Side-chain swaps in a nanobody against a putative transcriptional regulator

The target is a putative transcriptional regulator from Bacillaceae.

Target sequence: MARKIRLKLREILKERDIEQKQLAEKAKVTERAISELCNDKVKRYTKETLERIADALEIDDISELIEIVHEKSEVD

Starting nanobody (VHH), numbered sequentially rather than by an antibody scheme: QWQLVESGGGLVQAGGSLRLSCTASGFTFGIRMMGWYRQTAGNEREWVALITRNGITFYADSVKGRFTISRDNAKNTVYLQMNSLKPEDTAVYYCTARAREAGTPRYVWYWGQGTPVTVSS

The two are predicted to dock like this:
């Protein structure tokens, strides 16, 4: 089983009904950066970007933001 | 044992104002986000506003410019100032708070019982 890293940002925004543009504004990142993170389009996550998102969303537990999944397991 | 107690709902004429309050008590760990959702009969709960412990705010488009969320951390109280009220704002307003679930490292959303708001035309 290969381990893959998955970012939960899209689910968080949907659960809280927060628009990507509002998060981008409050986290001081571009809307494109938020969109790419929500759609799992990037292979690299900067520490600073994750910290800004966590501050804006008040996330204290990294497992709320990021998880490891096994290749045959998917979380919608 | 935890509680979220809403107050300030009632009947108001269109164009009027109301201020909702919600006081949290009985949470062993610090409360993170607090906020307000609303529900009309036959519909799912609709997001209204959220505020972080440090004062970062988020609003639904339908209420931007008319509603202001704030909180007093010393009182564990969140407020919703609702101005320029419209009949479509008629709903039961629910307080919510994100706090750590006892006995786990997980944060979950807790909900109040709701306070009714009616805006007459």
């Amino acid at each position: 089983m290969a381990r893959k890293i998955r970012l939960k940002l899209r689910e968080i925004l949907k659960e809280r009904d927060i628009e990507q543009k509002q998060l981008a504004e409050k986290a001081k990142v571009t809307e494109r950066a938020i969109s790419e993170l929500c759609n799992d389009k990037v292979k690299r996550y900067t520490k600073e970007t994750l910290e800004r998102i966590a501050d804006a969303l008040e996330i204290d537990d990294i497992s709320e933001l990021i998880e490891i999944v096994h290749e045959k397991s998917e979380v919608d | 044992q935890w509680q979220l107690v809403e107050s300030g709902g009632g009947l108001v004429q269109a164009g009027g104002s109301l201020r909702l309050s919600c006081t949290a008590s009985g949470f062993t760990f610090g409360i993170r986000m607090m906020g307000w959702y609303r529900q009309t009969a036959g519909n799912e709960r609709e997001w209204v506003a959220l505020i972080t412990r440090n004062g970062i705010t988020f609003y639904a488009d339908s209420v931007k410019g008319r509603f202001t969320i704030s909180r007093d951390n010393a009182k564990n109280t969140v407020y919703l100032q609702m101005n320029s009220l419209k009949p479509e704002d008629t709903a039961v307003y629910y307080c919510t708070a994100r706090a750590r679930e006892a006995g786990t490292p997980r944060y979950v959303w807790y909900w109040g019982q709701g306070t009714p708001v009616t805006v007459s035309s």

All structures and binding changes described here are computational predictions, not experimental observations.

(1) The first candidate puts proline in place of the binder's Ile56 (CDR2) and threonine in place of Arg98 (CDR3). Ile56 rests against target Lys26, while Arg98 forms a salt bridge with target Glu64 and lies near the like-charged target Arg16. Introduced into the starting design, which is the initial baseline, the swaps produce a predicted loss in binding and are dropped. No reliable binding pose emerges. The missing salt bridge or proline's backbone constraint could be responsible.

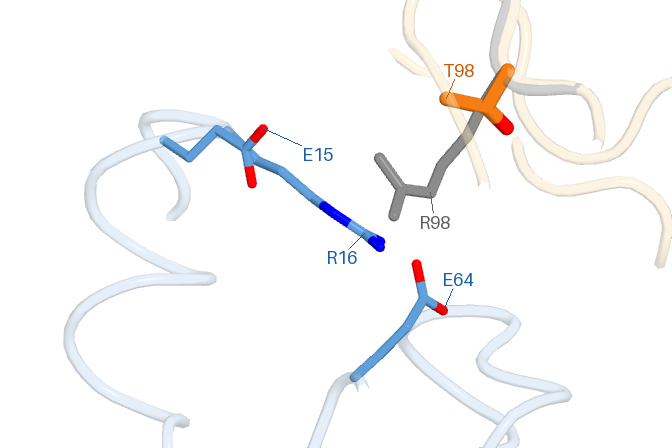
Threonine (orange) in place of Arg98 (gray), overlaid on the baseline pose near target Glu15, Arg16 and Glu64 (blue). The close-ups each come from a single predicted structure, whose polar contacts are dashed; some don't hold up in repeat predictions, and the text doesn't count them.

(2) In CDR3, serine goes in place of Ala99, which has no consistent target contact, and glycine in place of Pro105, which grazes target Asp61. With these swaps, the binder is predicted to outperform the baseline and so replaces it. Neither new residue steadily engages the target, so the benefit may come indirectly, through the shape or flexibility of the loop.

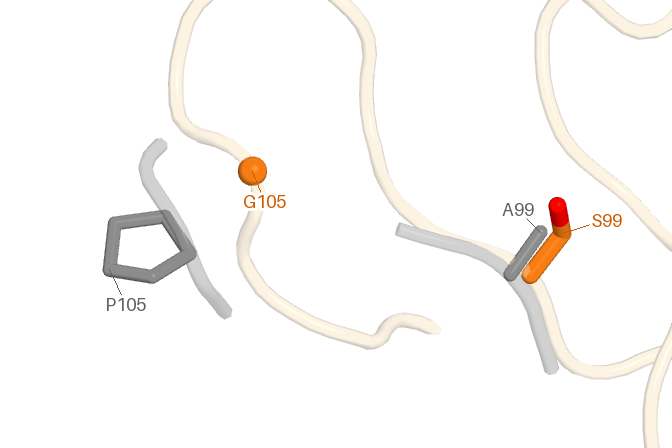
Serine in place of Ala99 and glycine in place of Pro105, with no target residue near enough to show.

(3) This candidate has valine in place of Thr52 (CDR2), which lies against target Glu58, and serine in place of Thr104 (CDR3), which has no steady partner. The modelled interface is much less stable, and the baseline stands. The binder can no longer be placed with confidence. Valine keeps threonine's shape but lacks its hydroxyl, which may matter beside an acidic residue, although the second swap could also contribute.

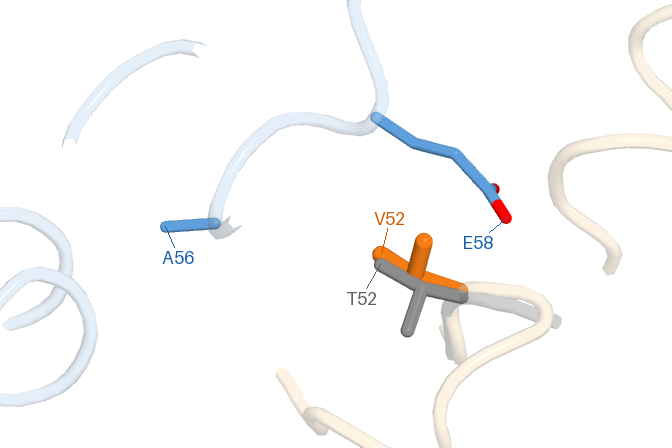
Valine in place of Thr52, overlaid on the baseline pose near target Ala56 and Glu58.

(4) The only swap is proline in place of Ala102, a CDR3 residue without lasting target contact. Introduced into the baseline, it produces essentially no net change in predicted binding and is not kept. The proline makes no steady contact either. Elsewhere, binder Arg98 gains a hydrogen bond to the backbone of target Glu58, and binder Tyr107 gains a hydrogen bond and packing with target Asp60. These gains may be offset as binder Met33 leaves target Arg16 and binder Trp109 loses its hydrogen bond to target Glu15.

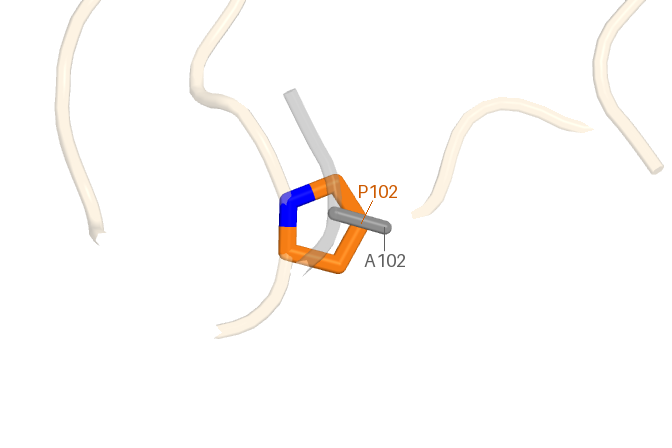
Proline in place of Ala102, with no target residue near enough to show.

(5) Prolines go in place of Gly30 (CDR1) and Gly105 (CDR3), neither of which steadily touches the target. With both in place, the binder is predicted to underperform the baseline by a wide margin and is set aside. Its pose is uncertain. Direct contacts do not explain the loss, but proline may forbid a backbone shape that one of the glycines allows.

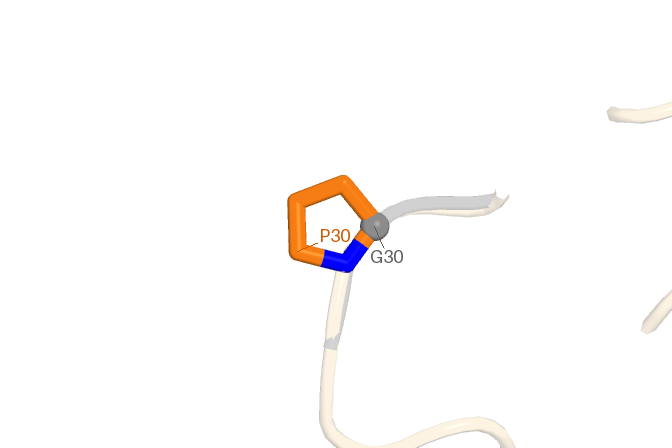
Proline in place of Gly30, overlaid on the baseline pose, with no target residue nearby.

(6) CDR2 receives glutamate in place of Arg53 and asparagine in place of Phe58. Arg53 makes a backbone hydrogen bond with target Glu58, and Phe58 sits against target Ile18, Gln22 and Lys26. The interface is predicted to be far less stable, and both swaps are discarded. No dependable pose is found. Glutamate may repel target Glu58, and the small, polar asparagine probably cannot cover the surface that the ring does.

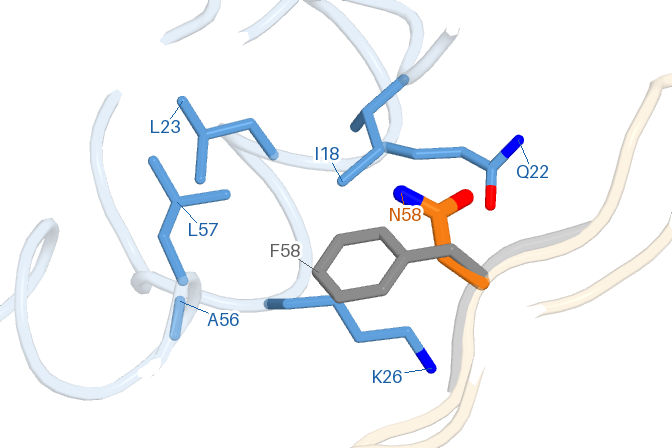
Asparagine in place of Phe58, overlaid on the baseline pose among target residues including Ile18, Gln22 and Lys26.

(7) This candidate combines proline in place of Gly30 with alanine in place of Ser99, at binder positions without steady target contacts. Introduced into the baseline, the pair produces a large computed loss in binding and is rejected. The binding geometry is unresolved. The proline shared with candidate 5 is a natural suspect, but each candidate also undoes a swap from candidate 2, so its effect is not isolated.

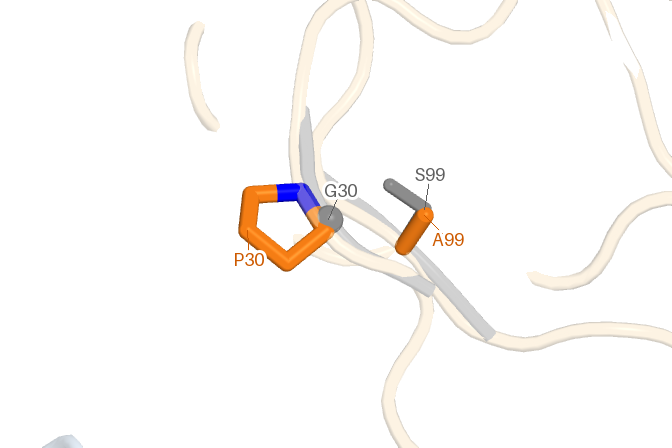
Proline in place of Gly30 and alanine in place of Ser99, with no target residue nearby.

(8) CDR3 takes glycine in place of Arg98 and aspartate in place of Tyr107. Both old residues meet target Glu64, the arginine through a salt bridge and the tyrosine through packing. With these swaps, the binder is expected to fall far below the baseline, which is retained. No clear pose results. Removing a positive charge and adding a negative one probably suits this acidic part of the target poorly.

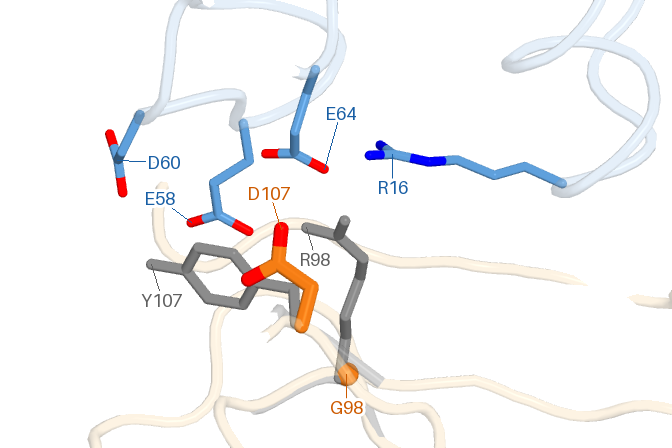
Glycine in place of Arg98 and aspartate in place of Tyr107, overlaid on the baseline pose near target Arg16, Glu58, Asp60 and Glu64.

(9) In CDR1, lysine goes in place of Arg32 and isoleucine in place of Met33. Arg32 leans on target Glu58 and forms a salt bridge with target Asp60. Met33 touches target Arg16 and Leu57 and has a backbone hydrogen bond with target Glu58. The computed interface is much less stable, so neither swap is kept. The new contacts cannot be assigned reliably. Charge and hydrophobicity are preserved, which suggests that arginine's flat guanidinium group or methionine's flexible, unbranched chain matters.

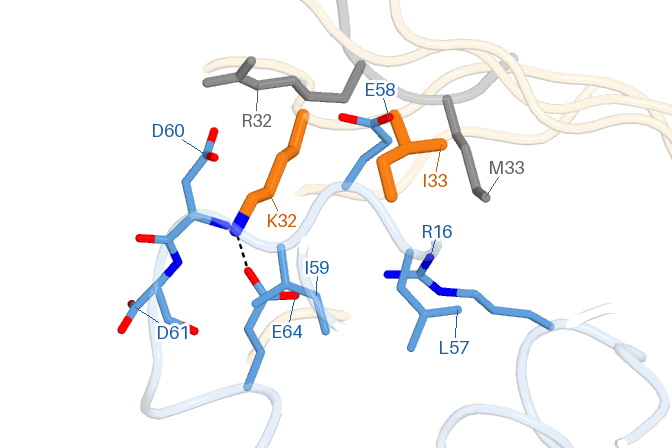
Lysine in place of Arg32 and isoleucine in place of Met33, with target residues including Arg16, Leu57, Glu58 and Asp60.

(10) The swaps are arginine in place of Thr57 (CDR2) and valine in place of Trp109 (CDR3). Thr57 has a backbone hydrogen bond with target Lys26, while Trp109 hydrogen-bonds to target Glu15 and lies against target Arg16. Introduced into the baseline, they produce a large predicted loss in binding and are dropped. The pose becomes uncertain. Valine offers neither the indole's broad face nor its hydrogen-bond donor, and arginine may be repelled by target Lys26.

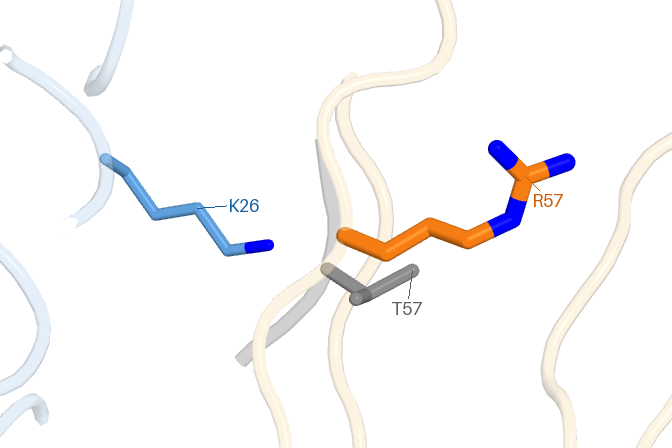
Arginine in place of Thr57, beside target Lys26.

(11) Lysine goes in place of Met33, which contacts target Arg16, Leu57 and Glu58, and glutamate in place of Phe58, which covers target Ile18, Gln22 and Lys26. With both present, the binder is predicted to underperform the baseline severely and is discarded. It has no trustworthy pose. Each swap puts a charge where a nonpolar side chain packs, and shielding those charges from water is probably costly.

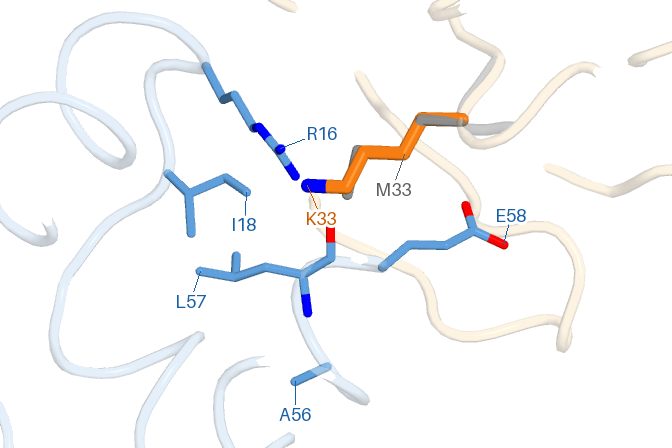
Lysine in place of Met33, overlaid on the baseline pose among target residues including Arg16, Leu57 and Glu58.

(12) This candidate has serine in place of Arg53, which makes a backbone hydrogen bond with target Glu58, and proline in place of Ala102, which has no steady contact. The modelled interface is far more stable, and the candidate becomes the baseline. Ser53 keeps the backbone bond and adds a hydrogen bond to the same glutamate, while binder Tyr107 gains a hydrogen bond and packing with target Asp60. Because the proline alone is about neutral in candidate 4, the serine probably drives the gain, by itself or together with the proline.

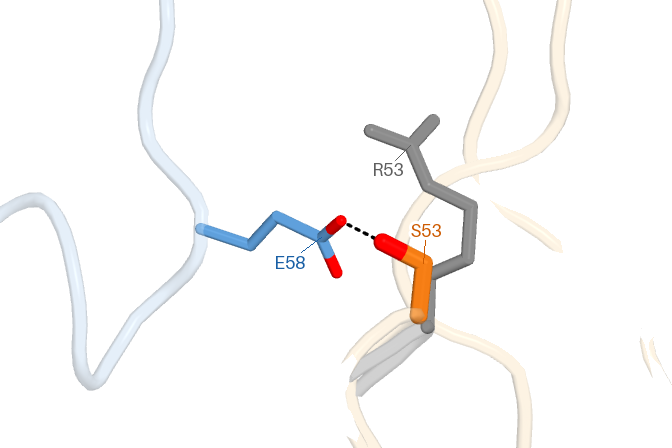
Serine in place of Arg53, beside target Glu58.

(13) The single swap is histidine in place of Leu50, a CDR2 residue lying against target Arg16 and Ile18. Introduced into the baseline, it produces a predicted gain in binding and is carried forward. His50 retains that packing and hydrogen-bonds to the backbone of target Arg16, and the binder's framework Tyr37 gains a hydrogen bond to target Asp17. These polar contacts appear to outweigh the lost packing of binder Met33 with target Arg16 and of binder Tyr107 with target Asp60.

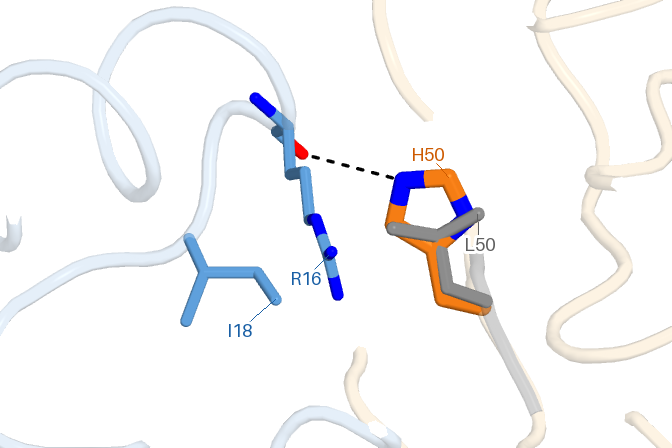
Histidine in place of Leu50, beside target Arg16 and Ile18.

(14) Valine goes in place of Met33, which now contacts target Leu57 and Glu58, and tryptophan in place of His50, which engages target Arg16 and Ile18. With these swaps, the binder is computed to fall well short of the baseline and is not kept. It cannot be positioned reliably. Valine may be too short to reach target Leu57, and tryptophan may be too bulky to reproduce histidine's hydrogen bond.

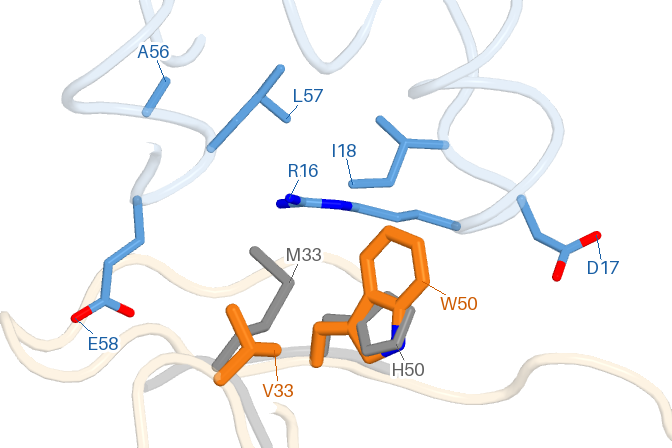
Valine in place of Met33 and tryptophan in place of His50, overlaid on the baseline pose among target residues including Arg16, Ile18 and Leu57.

(15) This candidate carries tryptophan in place of Ile56, the CDR2 residue resting on target Lys26. The interface is predicted to be much less stable, and the baseline stands. The tryptophan still touches target Lys26 and also reaches target Asp55 and Ala56, while binder Tyr107 regains packing with target Asp60. These added contacts do not explain the loss, though the large ring may fit only with strain.

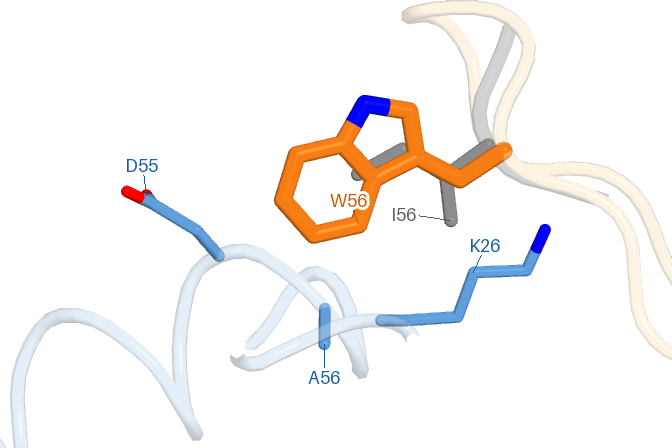
Tryptophan in place of Ile56, with target Lys26, Asp55 and Ala56.

(16) CDR3 receives isoleucine in place of Tyr107, which hydrogen-bonds to target Asp60. Introduced into the baseline, the swap produces a loss in computed binding and is dropped. Isoleucine only brushes target Asp61 and Glu64. Its side chain cannot donate a hydrogen bond, and new packing between binder Arg32 and target Asp60 apparently fails to compensate.

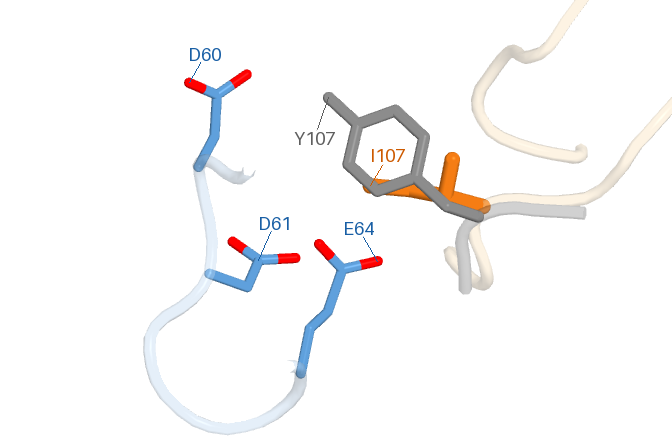
Isoleucine in place of Tyr107, with target Asp60, Asp61 and Glu64.

(17) In CDR2, histidine goes in place of Thr52, which touches target Glu58, and methionine in place of Ile56, which touches target Lys26. With both in place, the binder is expected to underperform the baseline greatly and is set aside. No convincing pose is obtained. Both swaps replace compact, β-branched residues with longer ones, and either may disturb the fit of the loop.

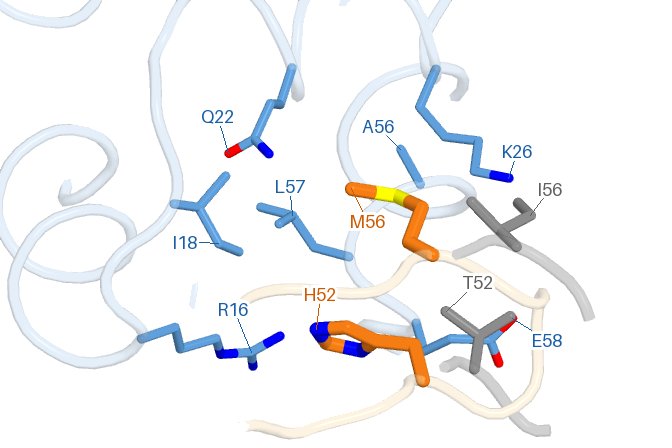
Histidine in place of Thr52 and methionine in place of Ile56, with target residues including Lys26, Ala56 and Glu58.

(18) Arginine returns in place of Ser53, which holds target Glu58 through backbone and side-chain hydrogen bonds. The modelled interface is less stable, so serine stays. Arginine keeps only the backbone bond. This swap isolates position 53 and suggests that a short, well-placed hydroxyl serves this glutamate better than a long side chain of opposite charge.

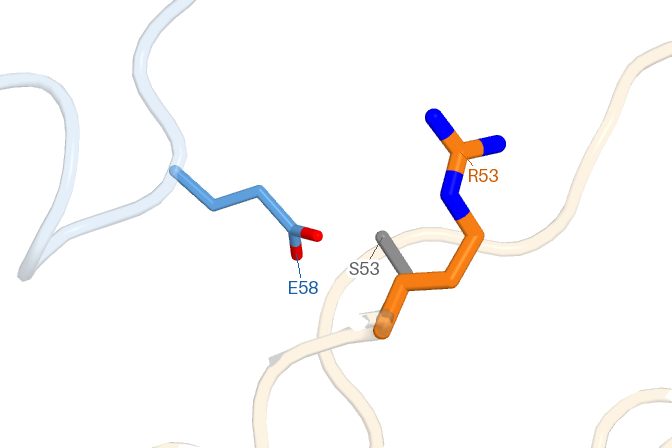
Arginine in place of Ser53, beside target Glu58.

(19) This candidate has glutamate in place of Phe58, which lies on target Ile18, Gln22 and Lys26, and lysine in place of Tyr107, which hydrogen-bonds to target Asp60. Introduced into the baseline, the swaps produce a large predicted loss in binding and are rejected. The pose is unresolved. Lost aromatic packing at binder position 58 would also fit candidates 6 and 11, although that position never changes alone.

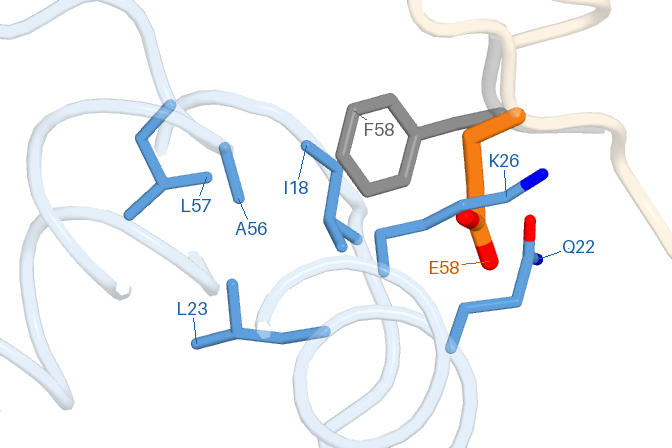
Glutamate in place of Phe58, overlaid on the baseline pose among target residues including Ile18, Gln22 and Lys26.

The best design overall is candidate 13, which has a confidently modelled interface and is predicted to bind far better than the starting nanobody. It carries histidine in place of Leu50, serine in place of both Arg53 and Ala99, proline in place of Ala102 and glycine in place of Pro105.

Final sequence: QWQLVESGGGLVQAGGSLRLSCTASGFTFGIRMMGWYRQTAGNEREWVAHITSNGITFYADSVKGRFTISRDNAKNTVYLQMNSLKPEDTAVYYCTARSREPGTGRYVWYWGQGTPVTVSS

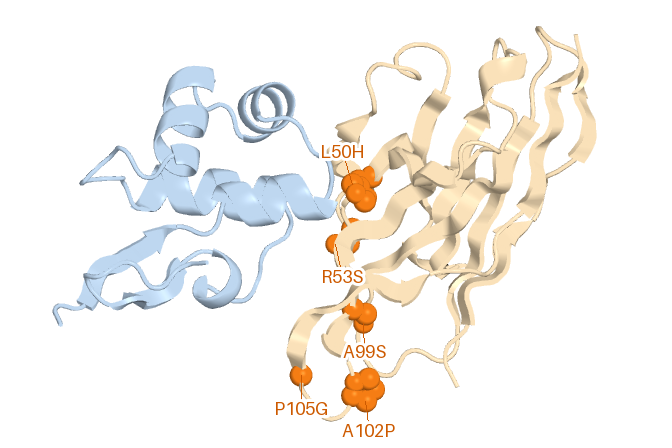
The whole final complex, with the target in pale blue, the binder in pale orange and the side chains that differ from the start as orange spheres.

Along the target's acidic stretch from Glu58 to Glu64, the predictions favor a mix of positive charges and neutral hydrogen-bond donors. Binder Arg32, Arg100 and Arg98 form salt bridges with target Asp60, Asp61 and Glu64, respectively. Single swaps support serine over arginine at binder position 53, facing target Glu58, and tyrosine over isoleucine at position 107, facing target Asp60.

Against the target segment from Glu15 to Lys26, they favor rings that pack and, where a partner is available, also hydrogen-bond. Binder His50 does both at target Arg16, and a single swap supports it over leucine. Binder Phe58 covers target Ile18, Gln22 and Lys26, and binder Trp109 engages target Glu15 and Arg16. The evidence for these two comes only from paired swaps, as it does for the binder's flexible Met33 on target Leu57 and compact Thr52 on target Glu58. Framework Tyr37 and Trp47 meet target Asp17 but are untested.

The predictions disfavor tryptophan in place of the binder's compact Ile56, despite its extra contacts. Less specifically, they disfavor combinations that put charges at binder positions 33 or 58, acidic residues at 53 or 107, or proline at 30 or 56, and those that remove Arg32 or Arg98.